# Nanobody side chains at the surface of a DUF4376 domain-containing protein

The target was a DUF4376 domain-containing protein: MSSVIDICNMAIFRIGNGTRIDDLEENSQPARICKQFYESSRDFVLRADCDWGFATAFAQLAEVADNPNPDFQYAYAVPNDCMRVRRIVNPGWPQGAIPAGYECYMPELPRIPFRVVNGSSQRLISTSVSPATLEYTLKVTSPELFDPIFVSALAWYLAGEIAGPLAKDAGIASACYAQYKATVLEAAATALNEGTTQYQRESTFITGRGA

The starting nanobody, numbered sequentially rather than by an antibody scheme, was: QVQLQESGGGLVAAGGSLRLSCAASGNVSRIRTSGWYRQAPGKERELVASIDALGRTNYADSVKGRFTISRDNAKNTVYLAMASLKPEDTAVYYCAAADGFLTEYVARNPSFWDYWGQGTQVTVSS

Predicted structure:
Amino acid sequence: MSSVIDICNMAIFRIGNGTRIDDLEENSQPARICKQFYESSRDFVLRADCDWGFATAFAQLAEVADNPNPDFQYAYAVPNDCMRVRRIVNPGWPQGAIPAGYECYMPELPRIPFRVVNGSSQRLISTSVSPATLEYTLKVTSPELFDPIFVSALAWYLAGEIAGPLAKDAGIASACYAQYKATVLEAAATALNEGTTQYQRESTFITGRGA
Amino acid sequence: QVQLQESGGGLVAAGGSLRLSCAASGNVSRIRTSGWYRQAPGKERELVASIDALGRTNYADSVKGRFTISRDNAKNTVYLAMASLKPEDTAVYYCAAADGFLTEYVARNPSFWDYWGQGTQVTVSS
């Protein structure tokens, strides 16, 4: 389990600084700089092109009447706590379309097309299905909930952000951002390999047998 | 892998109270939403209550005001306190958990829950 202070101290260490902080509110330059960049760095990494498992959320979307995108039948409000839209959950095969004993041979369900667009007062998700359930990245701010690889990615990104103010070295910043990118790519690959598909969850419950 | 174990079910007179417990074991740090379902004979399984890692709760209309869901993170245990029990509450009660945050209407869909307990019988005599 990590704390904000632990993440900040990881970032300070990664820029080659031997200083440690005990509190973001302490009167020290490293604490002030970390306080300045921590929340924006956390939010940036949450928005990365990675389906962070610890921040996975599902919500039924609220339809809006004013659909500005003629390519799709429906428009929905983006949830207020959404950091990144992932997919519209496919409702599955029609009931009775799957013969008994054939569940393990089913093809993967197709992805439902959608587009994120700007409405008059809010961002919208346009798509052809109703009702629509969104899988998305939730804004999770509690470090106790972070996966270890997210903590590492955040610490690298934060290190890049603080390297200018604390180390005054663009080369260190560049190296930290490169490590951040490598960490996110590894996290994204791991998330794909560990993923439980919507179909597998539904099959386990409906058929009464776990995978 | 997560395993869920219910306890606390049994026979109780109408108007009585019970407290169900669901102990989680295994890779419990991944759980983001926990809940209780029930299934009466000949009926569909229905959500009774849910609670997520942010402390947000949802209740079925039929139990609102009578049942309370709570979580003890130190024990990895979720509780359902049931009061003012009615014969209609007679069912097998299942503990469930999910790796993701499930909003109110999504939590009502059993297919979004990753882990299930074996169930515990609650019988309310008239």

All structures and binding outcomes described here were predicted by computation, not measured.

## CDR3 along the target strand

The first mutant had serine in place of Phe101, phenylalanine in place of Tyr105 and arginine in place of Ser111. In the starting design, the initial reference, Phe101 made backbone hydrogen bonds with target Thr56 and Phe58 and lay against target Ala57, Leu138 and Val140. Tyr105 rested on target Gln60, while Ser111 had no stable partner. Predicted binding was reduced. The nanobody could not be placed reliably, perhaps for want of the Phe101 ring, although no replacement was isolated.

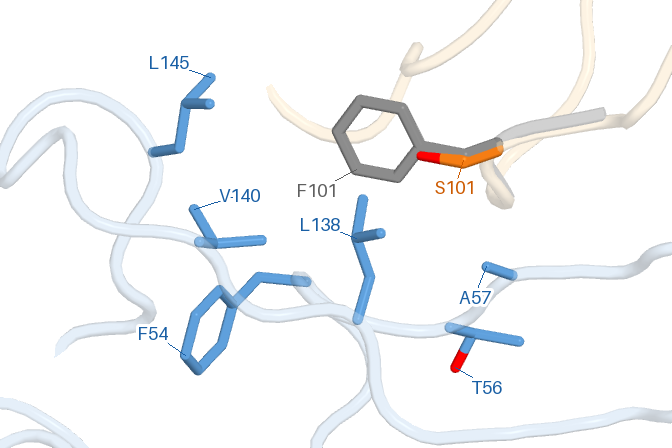
Serine in place of Phe101, overlaid on the reference pose, with the old side chain gray, the new one orange and target residues, including Ala57, Leu138 and Val140, blue. Dashes in these pictures mark polar contacts in a single prediction; only those that persist from model to model count as bonds in the text.

Glycine was put in place of Asp99, which had no lasting contact with the target. This mutant came out far ahead in the prediction and became the reference. Gly99 only grazed target Gly53, so contacts hardly explained the gain. Removing an unfavorable negative charge was one possible reason.

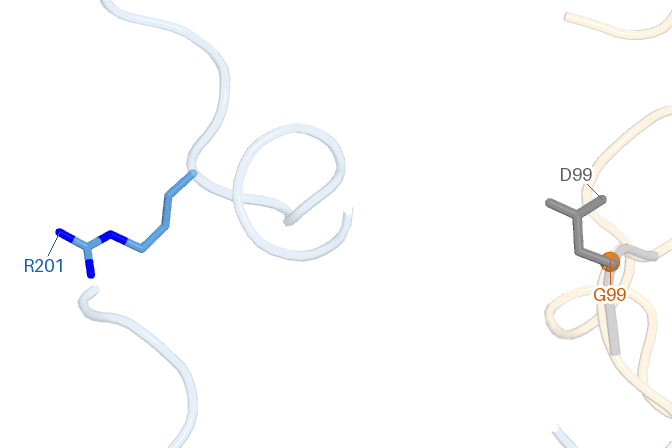
Glycine in place of Asp99, with target Arg201.

The next mutant combined serine in place of Phe101, glutamate in place of Leu102 and tryptophan in place of Tyr105. The old side chains had met the target at the patch around Leu138, at Phe58 and at Gln60, respectively. The combination was predicted to weaken binding greatly. No dependable binding arrangement emerged. Making two hydrophobic contact residues polar probably hurt, but the tryptophan may also have contributed.

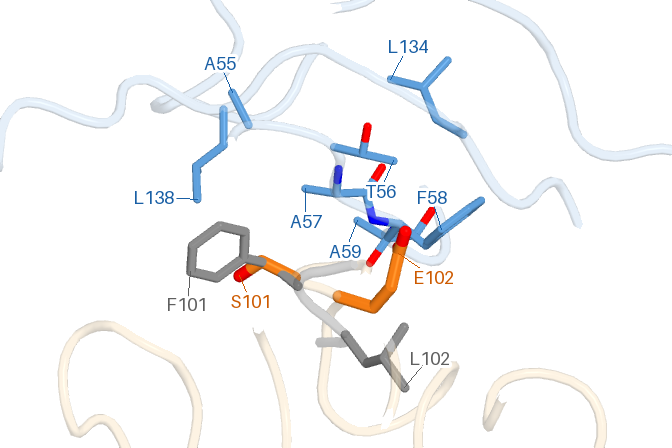
Serine in place of Phe101 and glutamate in place of Leu102, overlaid on the reference pose, with target Ala57, Phe58 and Leu138.

Tyrosine in place of Phe101 added just a hydroxyl to the ring touching target Ala57, Leu138 and Val140. The mutant fell behind in the prediction. Tyr101 kept those contacts and the backbone hydrogen bonds, but binder Ala53 lost its contact with target Leu145. The hydroxyl may have suited this nonpolar patch poorly and disturbed neighboring packing.

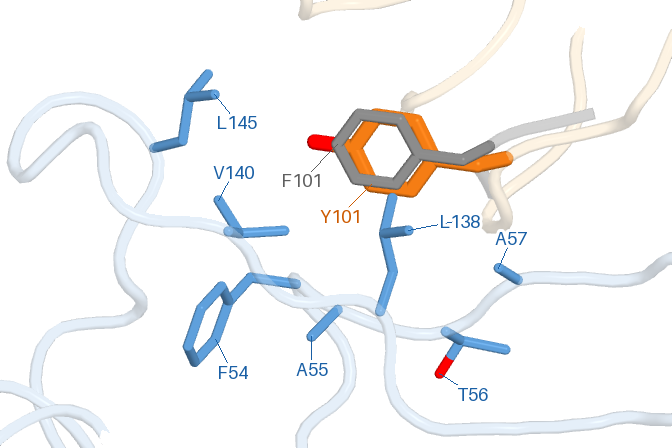
Tyrosine in place of Phe101, with target Ala57, Leu138, Val140 and Leu145.

Another mutant carried glutamine in place of Arg32, leucine in place of Phe101 and tyrosine in place of Thr103. Arg32, in CDR1, had hydrogen-bonded to the target backbone at Phe54 and Leu145. Phe101 had covered the nonpolar patch, and Thr103 had bonded to target Phe58 and touched Ala59. Predicted binding dropped sharply, and the nanobody's position became uncertain. Several anchors were probably disturbed together, and their shares could not be separated.

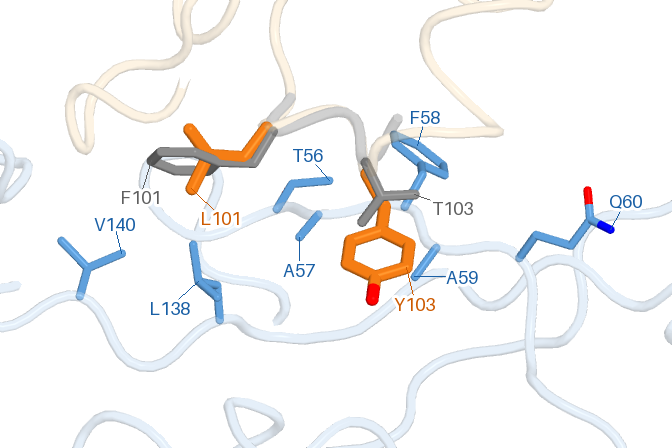
Leucine in place of Phe101 and tyrosine in place of Thr103, overlaid on the reference pose, with target Thr56 through Gln60, Leu138 and Val140.

## CDR3 near target Pro91 and Thr133

Tyrosine was tried in place of Ser111, which lacked a regular partner on the target. Predicted binding was essentially unchanged, and the reference stood. Both Tyr111 and binder Phe112 now lay against target Pro91, but the salt bridge from binder Arg56 to target Asp81 disappeared. The added packing may have been worth little, or been offset by that loss.

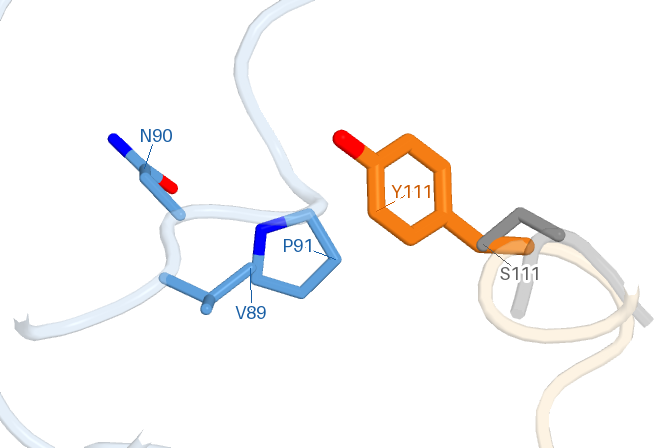
Tyrosine in place of Ser111, with target Val89, Asn90 and Pro91.

Asparagine in place of Gly99 came together with leucine in place of Tyr105 and arginine in place of Asn109. Gly99 had brushed target Gly53, Tyr105 had rested on target Gln60, and Asn109 had made no persistent contact. The set was predicted to strengthen binding, and all three replacements entered the reference. Asn99 had no stable partner, Leu105 still met target Gln60, and Arg109 formed a hydrogen bond to target Thr133. That bond was a plausible contributor, though its effect was not isolated. Position 99 remained uncharged, consistent with the idea that aspartate's charge had been a liability.

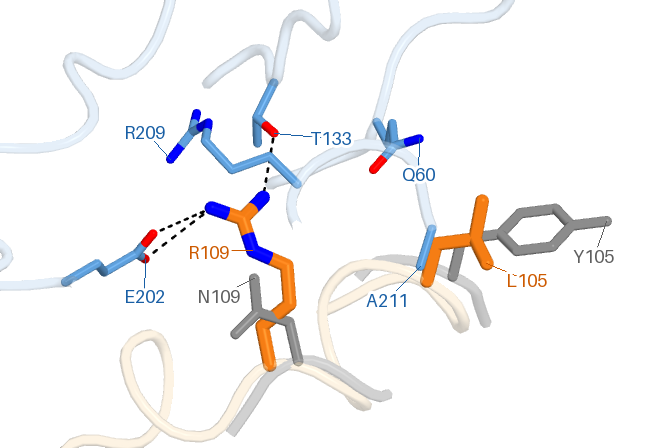
Leucine in place of Tyr105 and arginine in place of Asn109, with target Gln60, Thr133 and Glu202.

On this new reference, tyrosine was again put in place of Ser111, which still had no lasting target contact. The mutant came out about level in the prediction and was not kept. Tyr111 once more lay against target Pro91, this time with no salt bridge lost, suggesting that this contact simply added little.

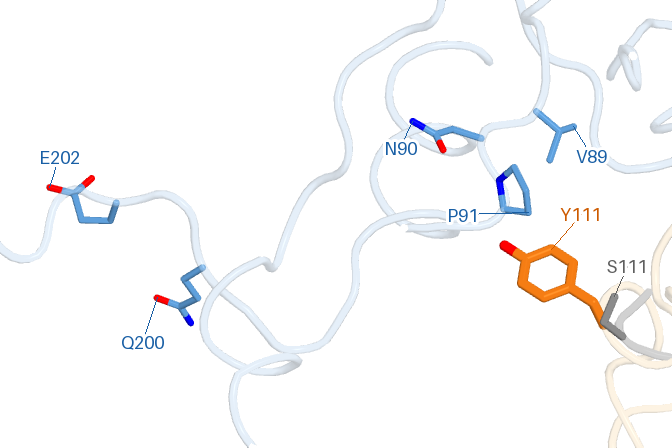
Tyrosine in place of Ser111, with target Pro91, Gln200 and Glu202.

## CDR2 beside target Leu145

Glutamine went in place of Leu54, which lightly touched target Leu138, Ser142 and Leu145. The replacement was predicted to weaken binding. Gln54 skimmed target Leu138 through Thr141, as well as Leu145, without engaging any firmly. A polar amide probably paid a price for shedding water beside these leucines with no hydrogen bond in return.

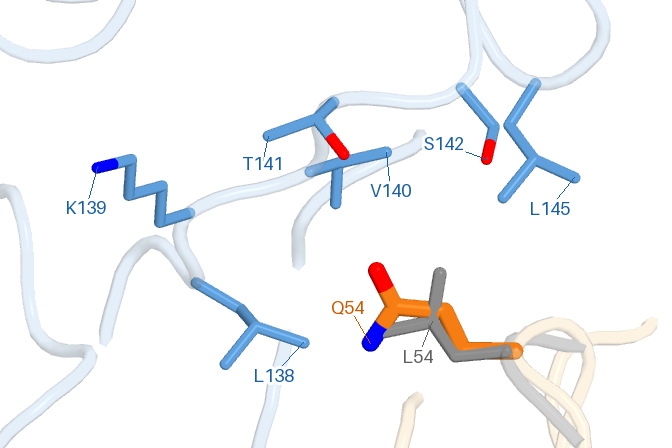
Glutamine in place of Leu54, with target Leu138 through Ser142 and Leu145.

## CDR3 at and around target Phe58 to Gln60

Aspartate was introduced in place of Thr103, which paired backbone to backbone with target Phe58, also hydrogen-bonded to that backbone through its side chain, and touched target Ala59. Predicted binding improved, making this mutant the reference. Asp103 preserved the pairing and the packing, but its side chain bonded to the backbone of target Gln60 instead. A carboxylate accepts hydrogen bonds well from backbone amides, so it may have secured the loop farther along the strand.

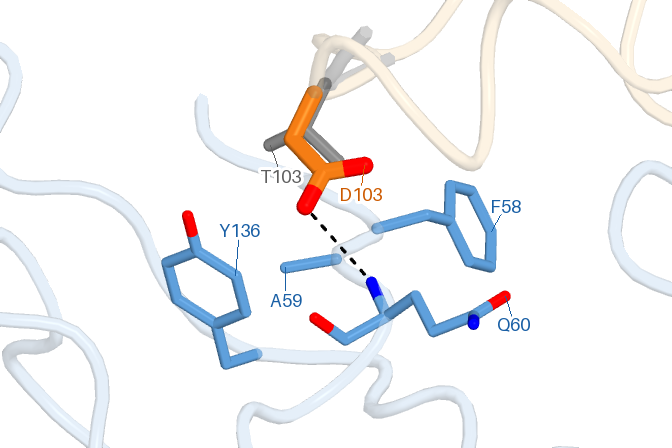
Aspartate in place of Thr103, with target Phe58, Ala59, Gln60 and Tyr136.

Glutamate was put in place of Trp113, a residue with no consistent target contact. The mutant came out far behind in the prediction and could not be positioned with confidence. Direct contacts did not explain this. The tryptophan may have supported the fold of CDR3, a job that a small charged side chain would do poorly.

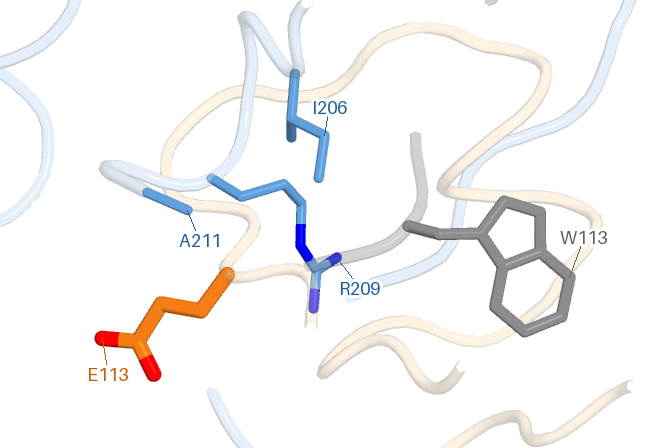
Glutamate in place of Trp113, overlaid on the reference pose, with target Ile206, Arg209 and Ala211.

Tyrosine in place of Arg109 changed the residue that hydrogen-bonded to target Thr133. Predicted binding was reduced. Tyr109 made only glancing contact with target Gln60, and the nanobody shifted on the target. The stiff ring apparently could not reproduce the bond made by the long, flexible arginine.

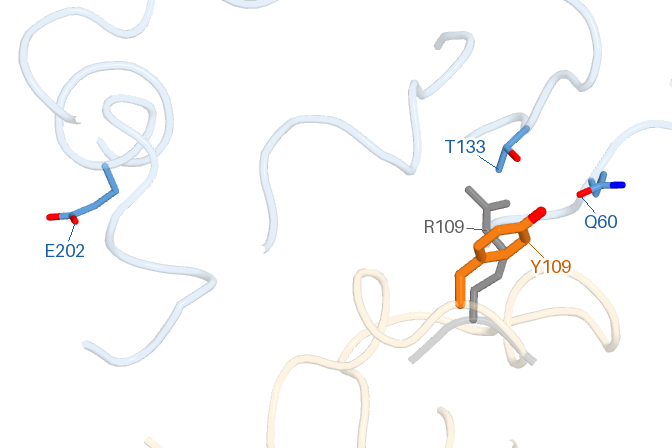
Tyrosine in place of Arg109, with target Gln60, Thr133 and Glu202.

Arginine was tried in place of Gly100, which just reached target Thr56. In the prediction, this mutant trailed the reference. Arg100 lay against target Thr56 and Phe58, so the contacts did not account for the loss. The loop may have needed glycine's backbone freedom, or the charge may have been costly to bury.

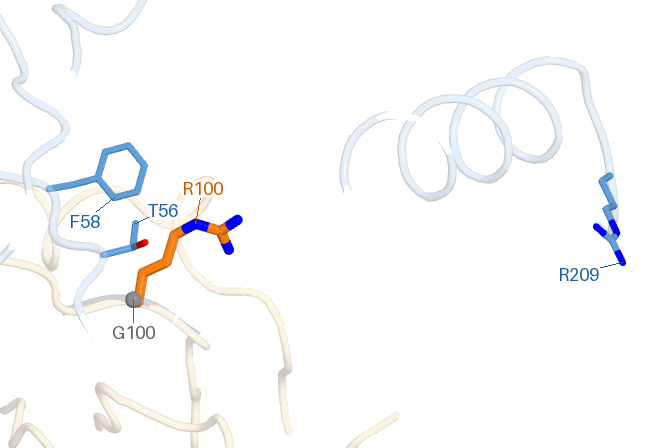
Arginine in place of Gly100, with target Thr56, Phe58 and Arg209.

Asparagine went in place of Val106, which sat across target Phe58, Ala59 and Gln60. This was predicted to weaken binding severely. Asn106 held no stable contact, the nanobody moved, and binder Arg32 lost its hydrogen bond to the backbone of target Leu145. The compact, nonpolar valine had probably helped to seat the whole interface.

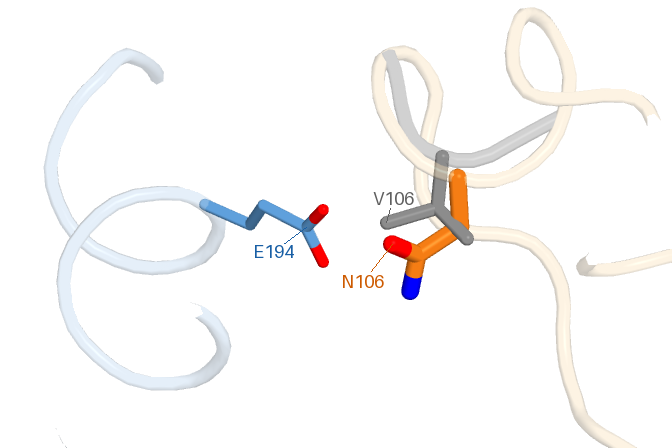
Asparagine in place of Val106, with the reference nanobody overlaid on the mutant's pose and target Glu194 shown.

Glutamine in place of Asp103 was combined with leucine in place of Val106 and asparagine in place of Arg109. Asp103 and Val106 had both engaged target Phe58 through Gln60, while Arg109 had bonded to target Thr133. Predicted binding was greatly reduced. Gln103 retained the aspartate's contacts, but Leu106 no longer met target Gln60, Asn109 had no partner, and binder Phe112 lost contact with target Phe58. Crowding by the larger leucine and the missing hydrogen bond were both plausible causes, and no single replacement could be blamed.

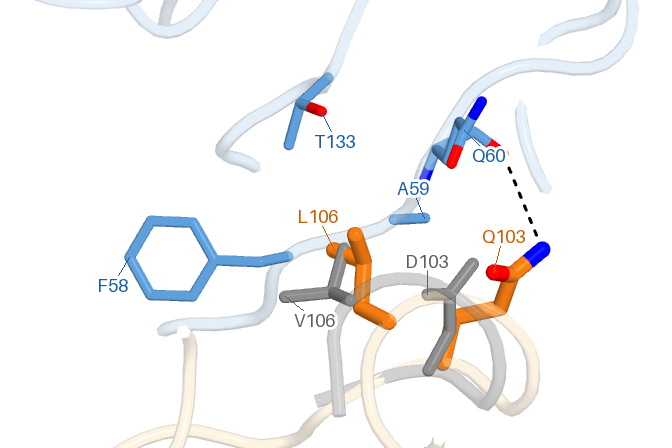
Leucine in place of Val106 and glutamine in place of Asp103, with target Phe58, Ala59, Gln60 and Thr133.

## The whole interface

The best design overall was: QVQLQESGGGLVAAGGSLRLSCAASGNVSRIRTSGWYRQAPGKERELVASIDALGRTNYADSVKGRFTISRDNAKNTVYLAMASLKPEDTAVYYCAAANGFLDELVARRPSFWDYWGQGTQVTVSS

It carried asparagine in place of Asp99, aspartate in place of Thr103, leucine in place of Tyr105 and arginine in place of Asn109. It came out far ahead of the starting nanobody in the prediction, with a confidently modelled interface.

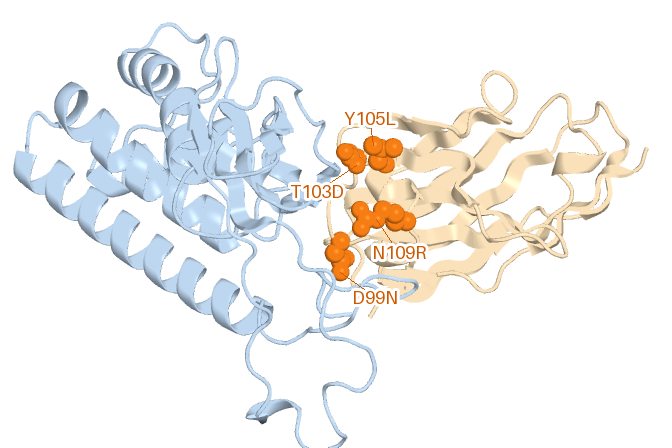
The final complex, with the target pale blue, the binder pale orange and side chains that differ from the start as orange spheres.

The predictions favored a binder whose CDR3 paired with the target strand at Thr56 and Phe58 through the backbone of positions 101 and 103. Phenylalanine suited position 101, over target Ala57, Leu138 and Val140, and compact valine suited 106, with binder Leu102 and Phe112 also covering target Phe58. Aspartate at 103 and arginine at 109 supplied favored hydrogen bonds to target Gln60 and Thr133. Outside CDR3, binder Arg32 held the target backbone, while binder Arg30 and Arg56 formed salt bridges with target Asp147 and Asp81, respectively.

The predictions also favored an uncharged residue at binder position 99, glycine at 100 and tryptophan at 113, although these made little or no target contact. They disfavored the more polar replacements tried at 54, 101 and 106, and gave no reward for extra contacts from larger side chains at 100 or 111.